User: The target is a BTB domain-containing protein from Glomeraceae.

Target sequence: MSVIQEIPAPYFVSLLHEEGSNYFNNKSHAFELKVEGLDRSFFVHLEYLTSQSTFFRDTLANVKEGDLVKIIVPSPETFEPIIEYLYFGNGDKWYDTMSPDNYNDVWENVQHLGLDEKARTICLAYYQNNLAIE

Starting minibinder sequence: NSSFPKNAKLYRLTFRRVGSDFPLLSVEAEAIDSAGSARFISDGGLTAELRNVPLKDGSRIKLRLKVGDDSMPQEAEVERLN

The two are predicted to dock like this:
Amino acid sequence: MSVIQEIPAPYFVSLLHEEGSNYFNNKSHAFELKVEGLDRSFFVHLEYLTSQSTFFRDTLANVKEGDLVKIIVPSPETFEPIIEYLYFGNGDKWYDTMSPDNYNDVWENVQHLGLDEKARTICLAYYQNNLAIE
Amino acid sequence: NSSFPKNAKLYRLTFRRVGSDFPLLSVEAEAIDSAGSARFISDGGLTAELRNVPLKDGSRIKLRLKVGDDSMPQEAEVERLN
Repeated sequence: MSVIQEIPAPYFVSLLHEEGSNYFNNKSHAFELKVEGLDRSFFVHLEYLTSQSTFFRDTLANVKEGDLVKIIVPSPETFEPIIEYLYFGNGDKWYDTMSPDNYNDVWENVQHLGLDEKARTICLAYYQNNLAIE
Repeated sequence: NSSFPKNAKLYRLTFRRVGSDFPLLSVEAEAIDSAGSARFISDGGLTAELRNVPLKDGSRIKLRLKVGDDSMPQEAEVERLN
């Protein structure tokens, strides 16, 4: 009898982040993601998005390599650093893209995308370190 | 007691996109008992275990990726290394 086994998401995501340099900006096996309000497309990979975002798990359920998907996010201007974070897991680098002027926009994107607890913790740390004392 | 048995059975698990030949990523695993438990070995020092997974050279294992309240299908191809 075959037993279906589960892999913990944090472990699988850590493996994806270790491979991030092989996939980031690589069109191989990617689909095209257009964000309304940006003049560029992203070529991205299902597993990097669906493993870290409830929005993408729902939106990309039937998406295949080579497809074109258009989405709307609350803040197109702060979206790209989030994509880079999903590939590398570099919380410090993503933290450094935040500012008092853009933090609310970043947070609205994080909420809309339904990012995981690790991502939300990075945003909370930014807020606590930079905004709560003001 | 954490030991490295000289005769440990080692496997490579290649995670493939479901329904595709695309090999997304690979990880090495050590079989830790005859009941099908395996320990994943990661370059970053992160480890995980699967239980009741009958590792067999050339086999394909059906898995579920548990992400919050969601569960997504995942497949891995098994290769014996030693």

Advisor: All structures and binding changes discussed here are computed predictions, not measurements.

User: The first candidate is Leu65Ile, in the binder's fifth strand, where leucine touches target Ile7, Ala9 and Phe12. Does it tighten or loosen the complex?

Advisor: It tightens the modelled complex and becomes the parent sequence. Ile65 keeps the same partners, while binder Ser42, Leu50 and Arg64 gain contacts with target Tyr11, Gln5 and Glu6, respectively. Isoleucine's β-branched side chain may steady the strand.

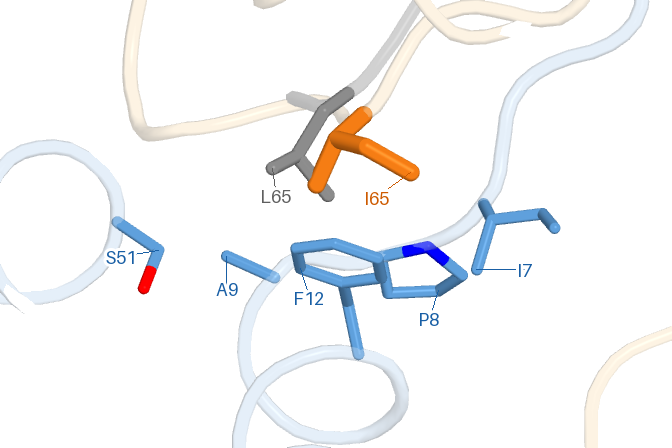
Leu65Ile near target Ile7, Ala9 and Phe12, with the old side chain gray, the new one orange and target residues blue. Each close-up shows one of several predicted models, with close polar atoms joined by dashes; only those that persist from model to model count as bonds in the text.

User: Binder Phe22 rests against target Tyr23 and His29, and binder Leu50 against target Gln5. With Phe22Trp+Leu50Pro, which way would binding move?

Advisor: Sharply downward, most likely. No reliable pose emerges. Proline may disrupt the binder's fourth strand, though the bulkier tryptophan could also contribute.

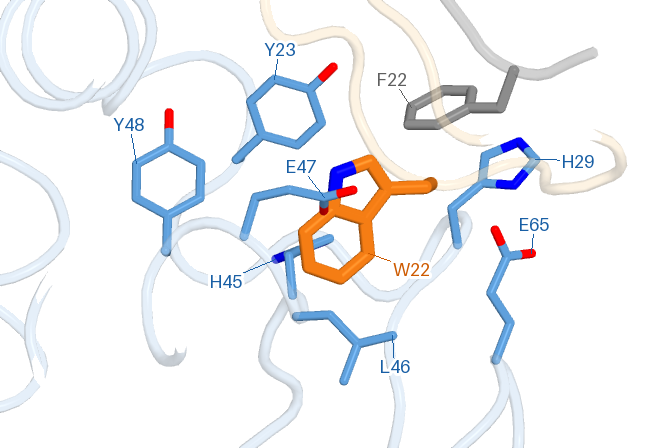
Phe22Trp overlaid on the parent pose, near target Tyr23 and His29.

User: Binder Lys66 forms backbone hydrogen bonds with target Ile7 and Ala9, and binder Met72 touches target Glu47, Thr50 and Ser51. What does Lys66Tyr+Met72Tyr do?

Advisor: It greatly weakens predicted binding. Tyr66 keeps the backbone bonds and touches target Glu6, but Tyr72 loses target Glu47, and binder Leu24 stops packing against target Tyr23. The rings may fit poorly here.

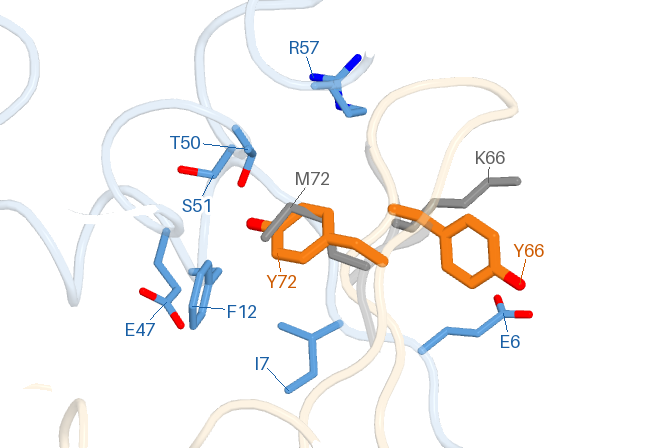
Lys66Tyr+Met72Tyr with target Glu6, Ile7, Glu47, Thr50 and Ser51.

User: Binder Asp43, in a loop, lies near target Glu18, and binder Val67 touches target Ala9 and Arg57. Would Asp43Ala+Val67Asp bind better or worse than the parent sequence?

Advisor: Far better, by prediction, and both mutations carry forward. Ala43 nestles against target Tyr11, Ser14 and Leu15, and Asp67 adds a salt bridge to target Arg57. Removing a charge repulsion and adding an attraction could both help, though their shares cannot be separated.

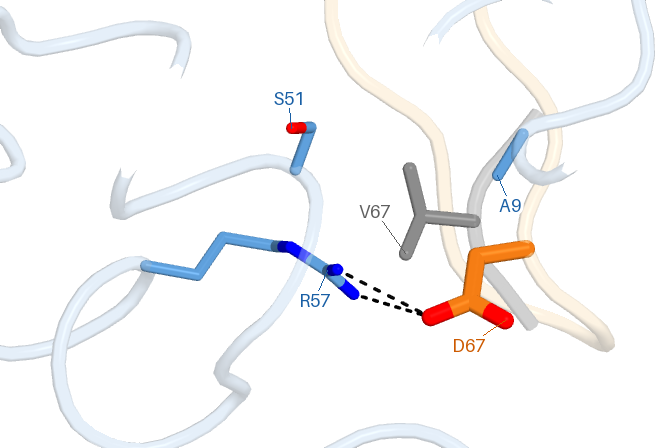
Val67Asp with target Ala9, Ser51 and Arg57.

User: Binder Arg17 touches target Leu46 and pairs with target Glu47, while binder Lys66 lies against target Glu6. Briefly, what is the expected effect of Arg17Tyr+Lys66Trp?

Advisor: It is expected to diminish binding severely. The binder cannot be placed with confidence, but giving up the Arg17 salt bridge is one plausible cost.

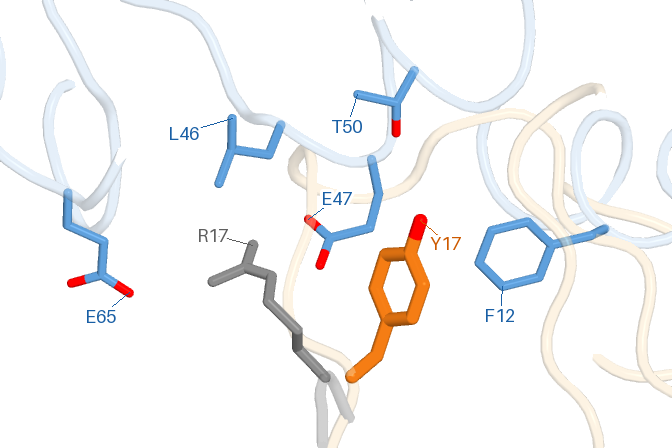
Arg17Tyr overlaid on the parent pose, near target Leu46, Glu47 and Glu65.

User: Does Leu50Lys, replacing the leucine beside target Gln5, reduce binding?

Advisor: Yes, predicted binding falls steeply. There is no dependable pose to inspect, but this lone mutation suggests that a charge is poorly tolerated in place of the hydrophobic leucine.

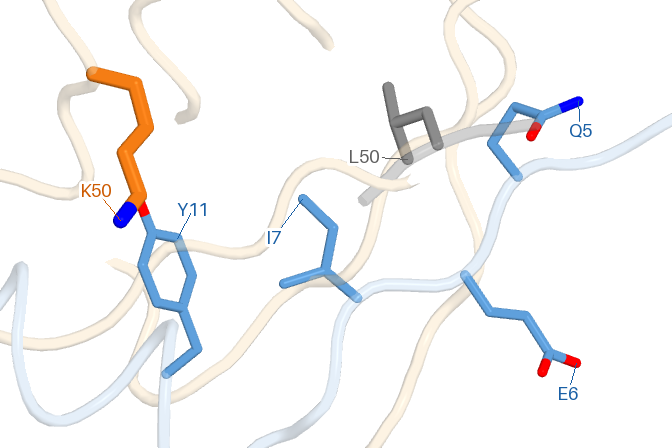
Leu50Lys overlaid on the parent pose, near target Gln5, Glu6 and Ile7.

User: Binder Leu46 touches target Pro10 and Tyr11, and binder Ile65 touches target Ala9 and Phe12. Does Leu46Phe+Ile65Asn tighten or loosen the complex?

Advisor: It loosens the modelled complex considerably. The pose shifts, with Phe46 against target Tyr11 and Ser14, and Asn65 only grazing target Arg57. A polar side chain probably suits the hydrophobic patch poorly, although the new ring may share the blame.

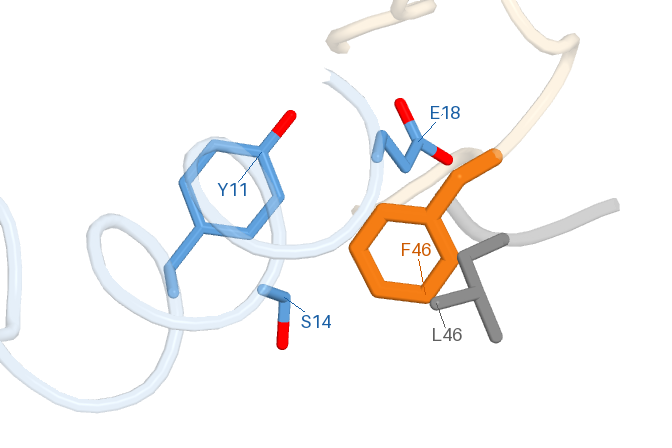
Leu46Phe near target Tyr11, Ser14 and Glu18, with the parent binder overlaid on the new pose.

User: Binder Ala48 meets target Tyr11. Binder Arg64 touches target Ile4 and pairs its backbone with target Gln5 and Ile7. Where would Ala48Trp+Arg64Asn take binding?

Advisor: Far downward, the model predicts. With no trustworthy pose, the cause is uncertain: tryptophan may crowd target Tyr11, and asparagine may weaken the pairing strand.

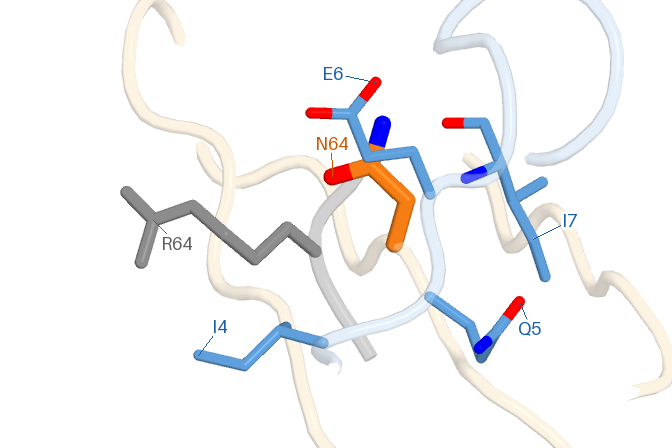
Arg64Asn overlaid on the parent pose, beside target Ile4 through Ile7.

User: What does Phe22Thr+Asp67Gln do? It replaces the ring against target Tyr23 and His29 and the acid paired with target Arg57.

Advisor: It weakens computed binding. Thr22 retains only target His29. Gln67 hydrogen-bonds to target Arg57 and the backbone of target Thr50 and Ser51, which apparently fails to make up for the lost ring contact and salt bridge.

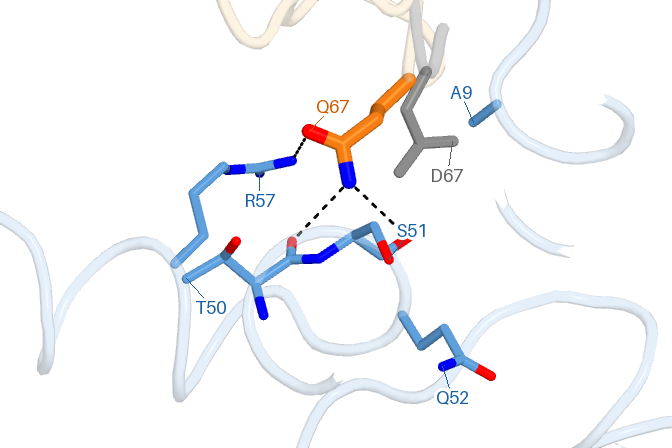
Asp67Gln with target Ala9, Thr50, Ser51 and Arg57.

User: Binder Phe15, in the first strand, contacts target Ile7 and Phe12. Would Phe15Met bind better or worse?

Advisor: Much worse, in the prediction. Met15 keeps target Phe12 but loses target Ile7, and binder Leu24 and Asp67 also lose some packing. Flexible methionine may support this hydrophobic cluster less well than a stiffer side chain.

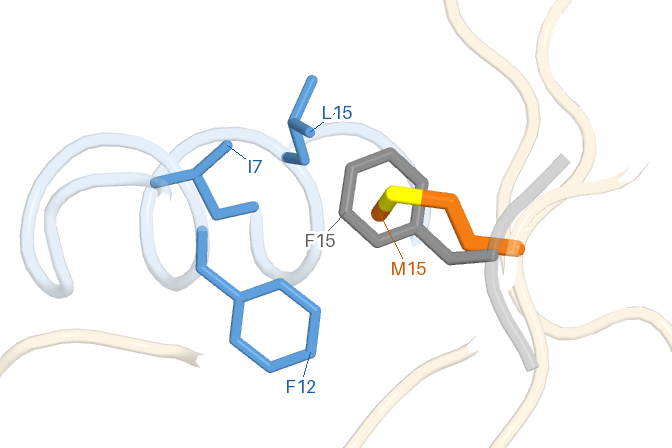
Phe15Met with target Ile7, Phe12 and Leu15.

User: Binder Gly44 skims target Ser14 and Glu18, and binder Leu50 meets target Gln5. In short, what should Gly44Asn+Leu50Ala do?

Advisor: It is expected to diminish binding. Asn44 reaches target Glu18, Ala50 only brushes target Glu6, and binder Ala43 loses target Tyr11 and Ser14. New contacts form nearby, but the lost packing seems to outweigh them.

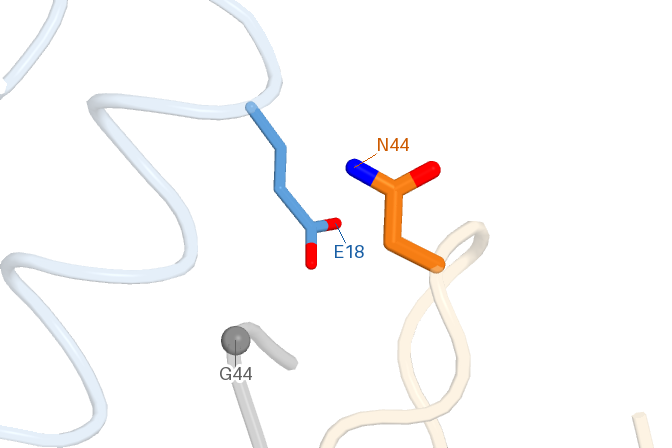
Gly44Asn near target Glu18, with the parent binder overlaid on the new pose.

User: Binder Gln74 touches target Phe12, and binder Phe22 lies against target Tyr23 and His29. Does Phe22Pro+Gln74Tyr reduce binding?

Advisor: Yes, the predicted drop is large. No convincing pose is available to explain it. Proline removes an aromatic ring and may distort the loop, but the tyrosine's part is unknown.

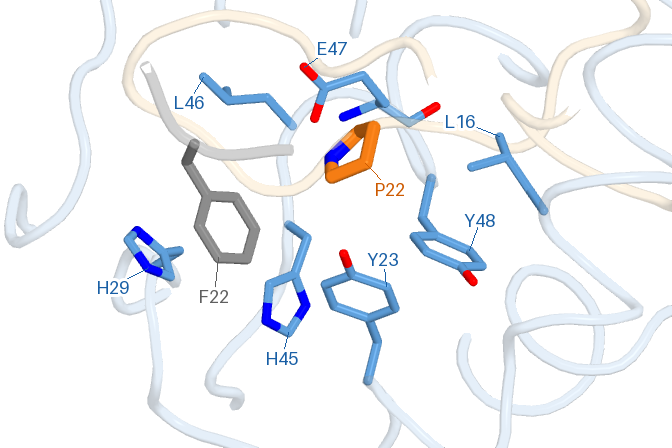
Phe22Pro overlaid on the parent pose, near target Tyr23 and His29.

User: Binder Phe15 and Gln74 both touch target Phe12, and the former also meets target Ile7. Does Phe15Ile+Gln74Phe tighten or loosen the complex?

Advisor: It tightens the modelled complex, and both mutations join the parent sequence. Ile15 hardly reaches target Phe12, but Phe74 lies against target Phe12 and Glu47, and binder Lys62 gains target Ile4. The new ring may take over the old one's packing while isoleucine steadies its strand, though neither mutation is tested alone.

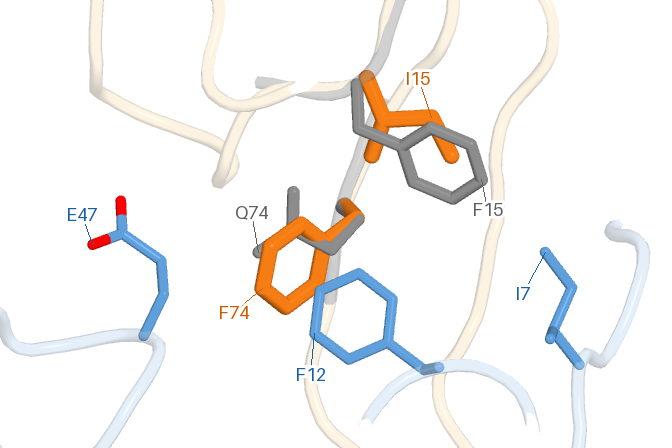
Phe15Ile+Gln74Phe with target Ile7, Phe12 and Glu47.

User: Binder Glu49 grazes target Glu6, beside binder Leu50 on target Gln5. If the parent sequence acquires Glu49Tyr+Leu50Gln, which way would binding move?

Advisor: Steeply downward, most likely. The binder adopts a different pose, with Tyr49 on the target's own Asp67 and Val69, and Gln50 on target Leu68. This suggests that the original arrangement becomes less favorable.

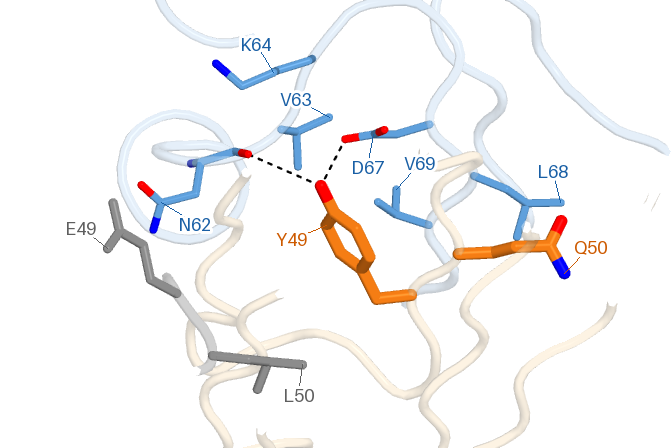
Glu49Tyr+Leu50Gln near target Asp67, Leu68 and Val69, with the parent binder overlaid on the new pose.

User: Binder Ala48 sits against target Tyr11, and binder Phe74 against target Phe12 and Glu47. What does Ala48His+Phe74Leu do?

Advisor: It strongly weakens predicted binding. The placement is uncertain, so crowding by histidine and loss of the Phe74 ring are only possible causes.

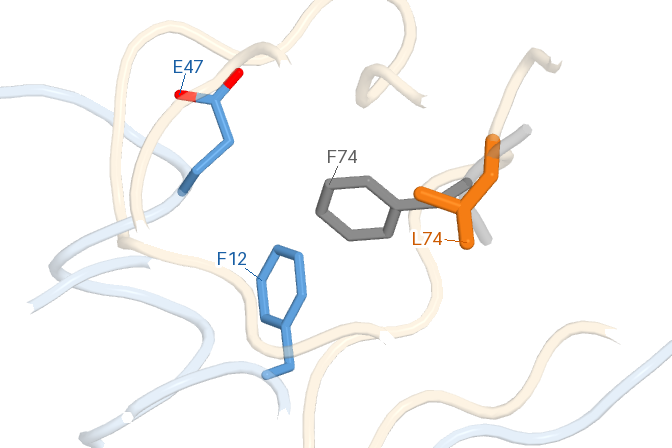
Phe74Leu overlaid on the parent pose, near target Phe12 and Glu47.

User: Arg17His+Leu50Thr replaces the arginine paired with target Glu47 and the leucine on target Gln5. Would it bind better or worse?

Advisor: Far worse, according to the model, which settles on no reliable pose. Histidine is shorter and mostly neutral, so it probably cannot keep the salt bridge, and threonine offers less hydrophobic surface.

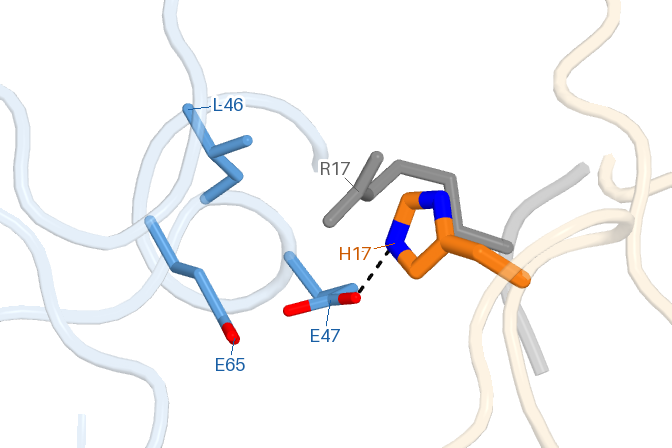
Arg17His with target Leu46, Glu47 and Glu65.

User: Binder Leu50 and Leu63 contact target Gln5 and Ile7, respectively. What is the expected effect of Leu50Gln+Leu63Arg?

Advisor: It is expected to diminish binding greatly. No credible pose results. Polar and charged replacements may spoil the hydrophobic surface that receives the target's strand.

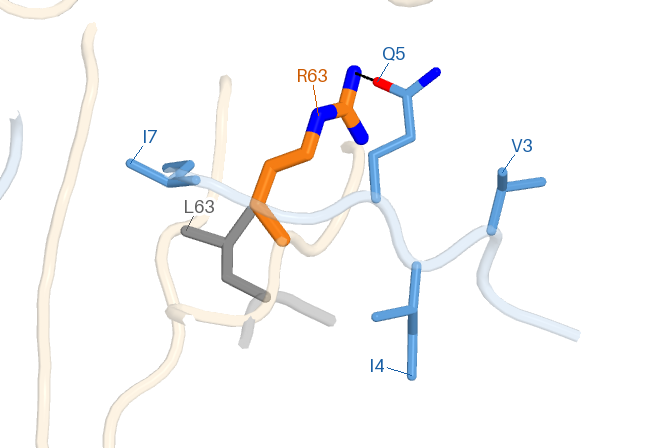
Leu63Arg with target Val3, Ile4, Gln5 and Ile7.

User: Binder Asp67 touches target Ala9 and forms a salt bridge with target Arg57. Does Asp67Leu reduce binding?

Advisor: Yes, it reduces predicted binding. Leu67 still touches target Arg57 but loses the salt bridge and target Ala9. This single mutation supports the idea that a negative charge helps here.

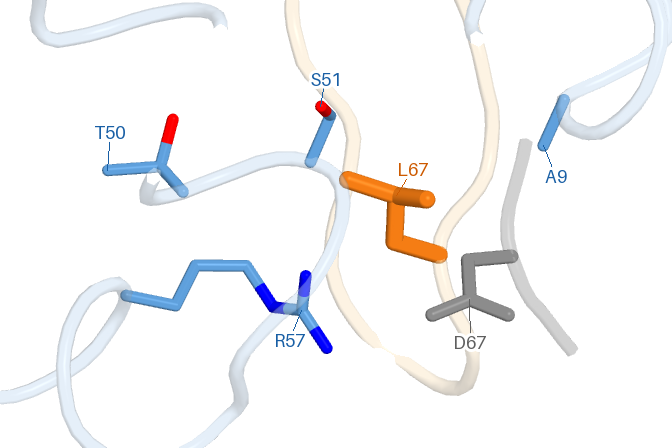
Asp67Leu with target Ala9, Thr50, Ser51 and Arg57.

User: Which candidate ranks best overall?

Advisor: The one carrying Phe15Ile+Asp43Ala+Leu65Ile+Val67Asp+Gln74Phe, which is predicted to bind far better than the starting minibinder.

Its sequence: NSSFPKNAKLYRLTIRRVGSDFPLLSVEAEAIDSAGSARFISAGGLTAELRNVPLKDGSRIKLRIKDGDDSMPFEAEVERLN

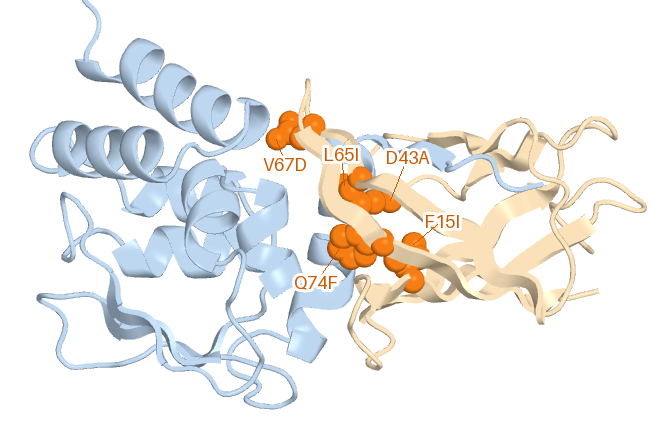
The whole complex, with the target pale blue, the binder pale orange and side chains that differ from the start as orange spheres.

User: What does this target want from a binder?

Advisor: The predictions favor a binder strand whose backbone, at positions 62, 64 and 66, pairs with target Gln5, Ile7 and Ala9. Hydrophobic side chains surround it: binder Leu50 and Leu63 by the target's strand, and binder Ile65 and Phe74 on target Phe12. Small alanines at binder positions 43 and 48 fit against target Tyr11, while binder Phe22 covers target Tyr23 and His29. Charges are best matched, with binder Arg17 facing target Glu47 and binder Asp67 facing target Arg57.

Single mutations argue against lysine at binder position 50, methionine at 15 and leucine at 67. Less certainly, because the mutations come in pairs, the predictions also disfavor an acid near target Glu18, bulk at binder position 48, polar residues at 63 or 65, aromatic rings at 66, and replacing binder Arg17 or Phe22.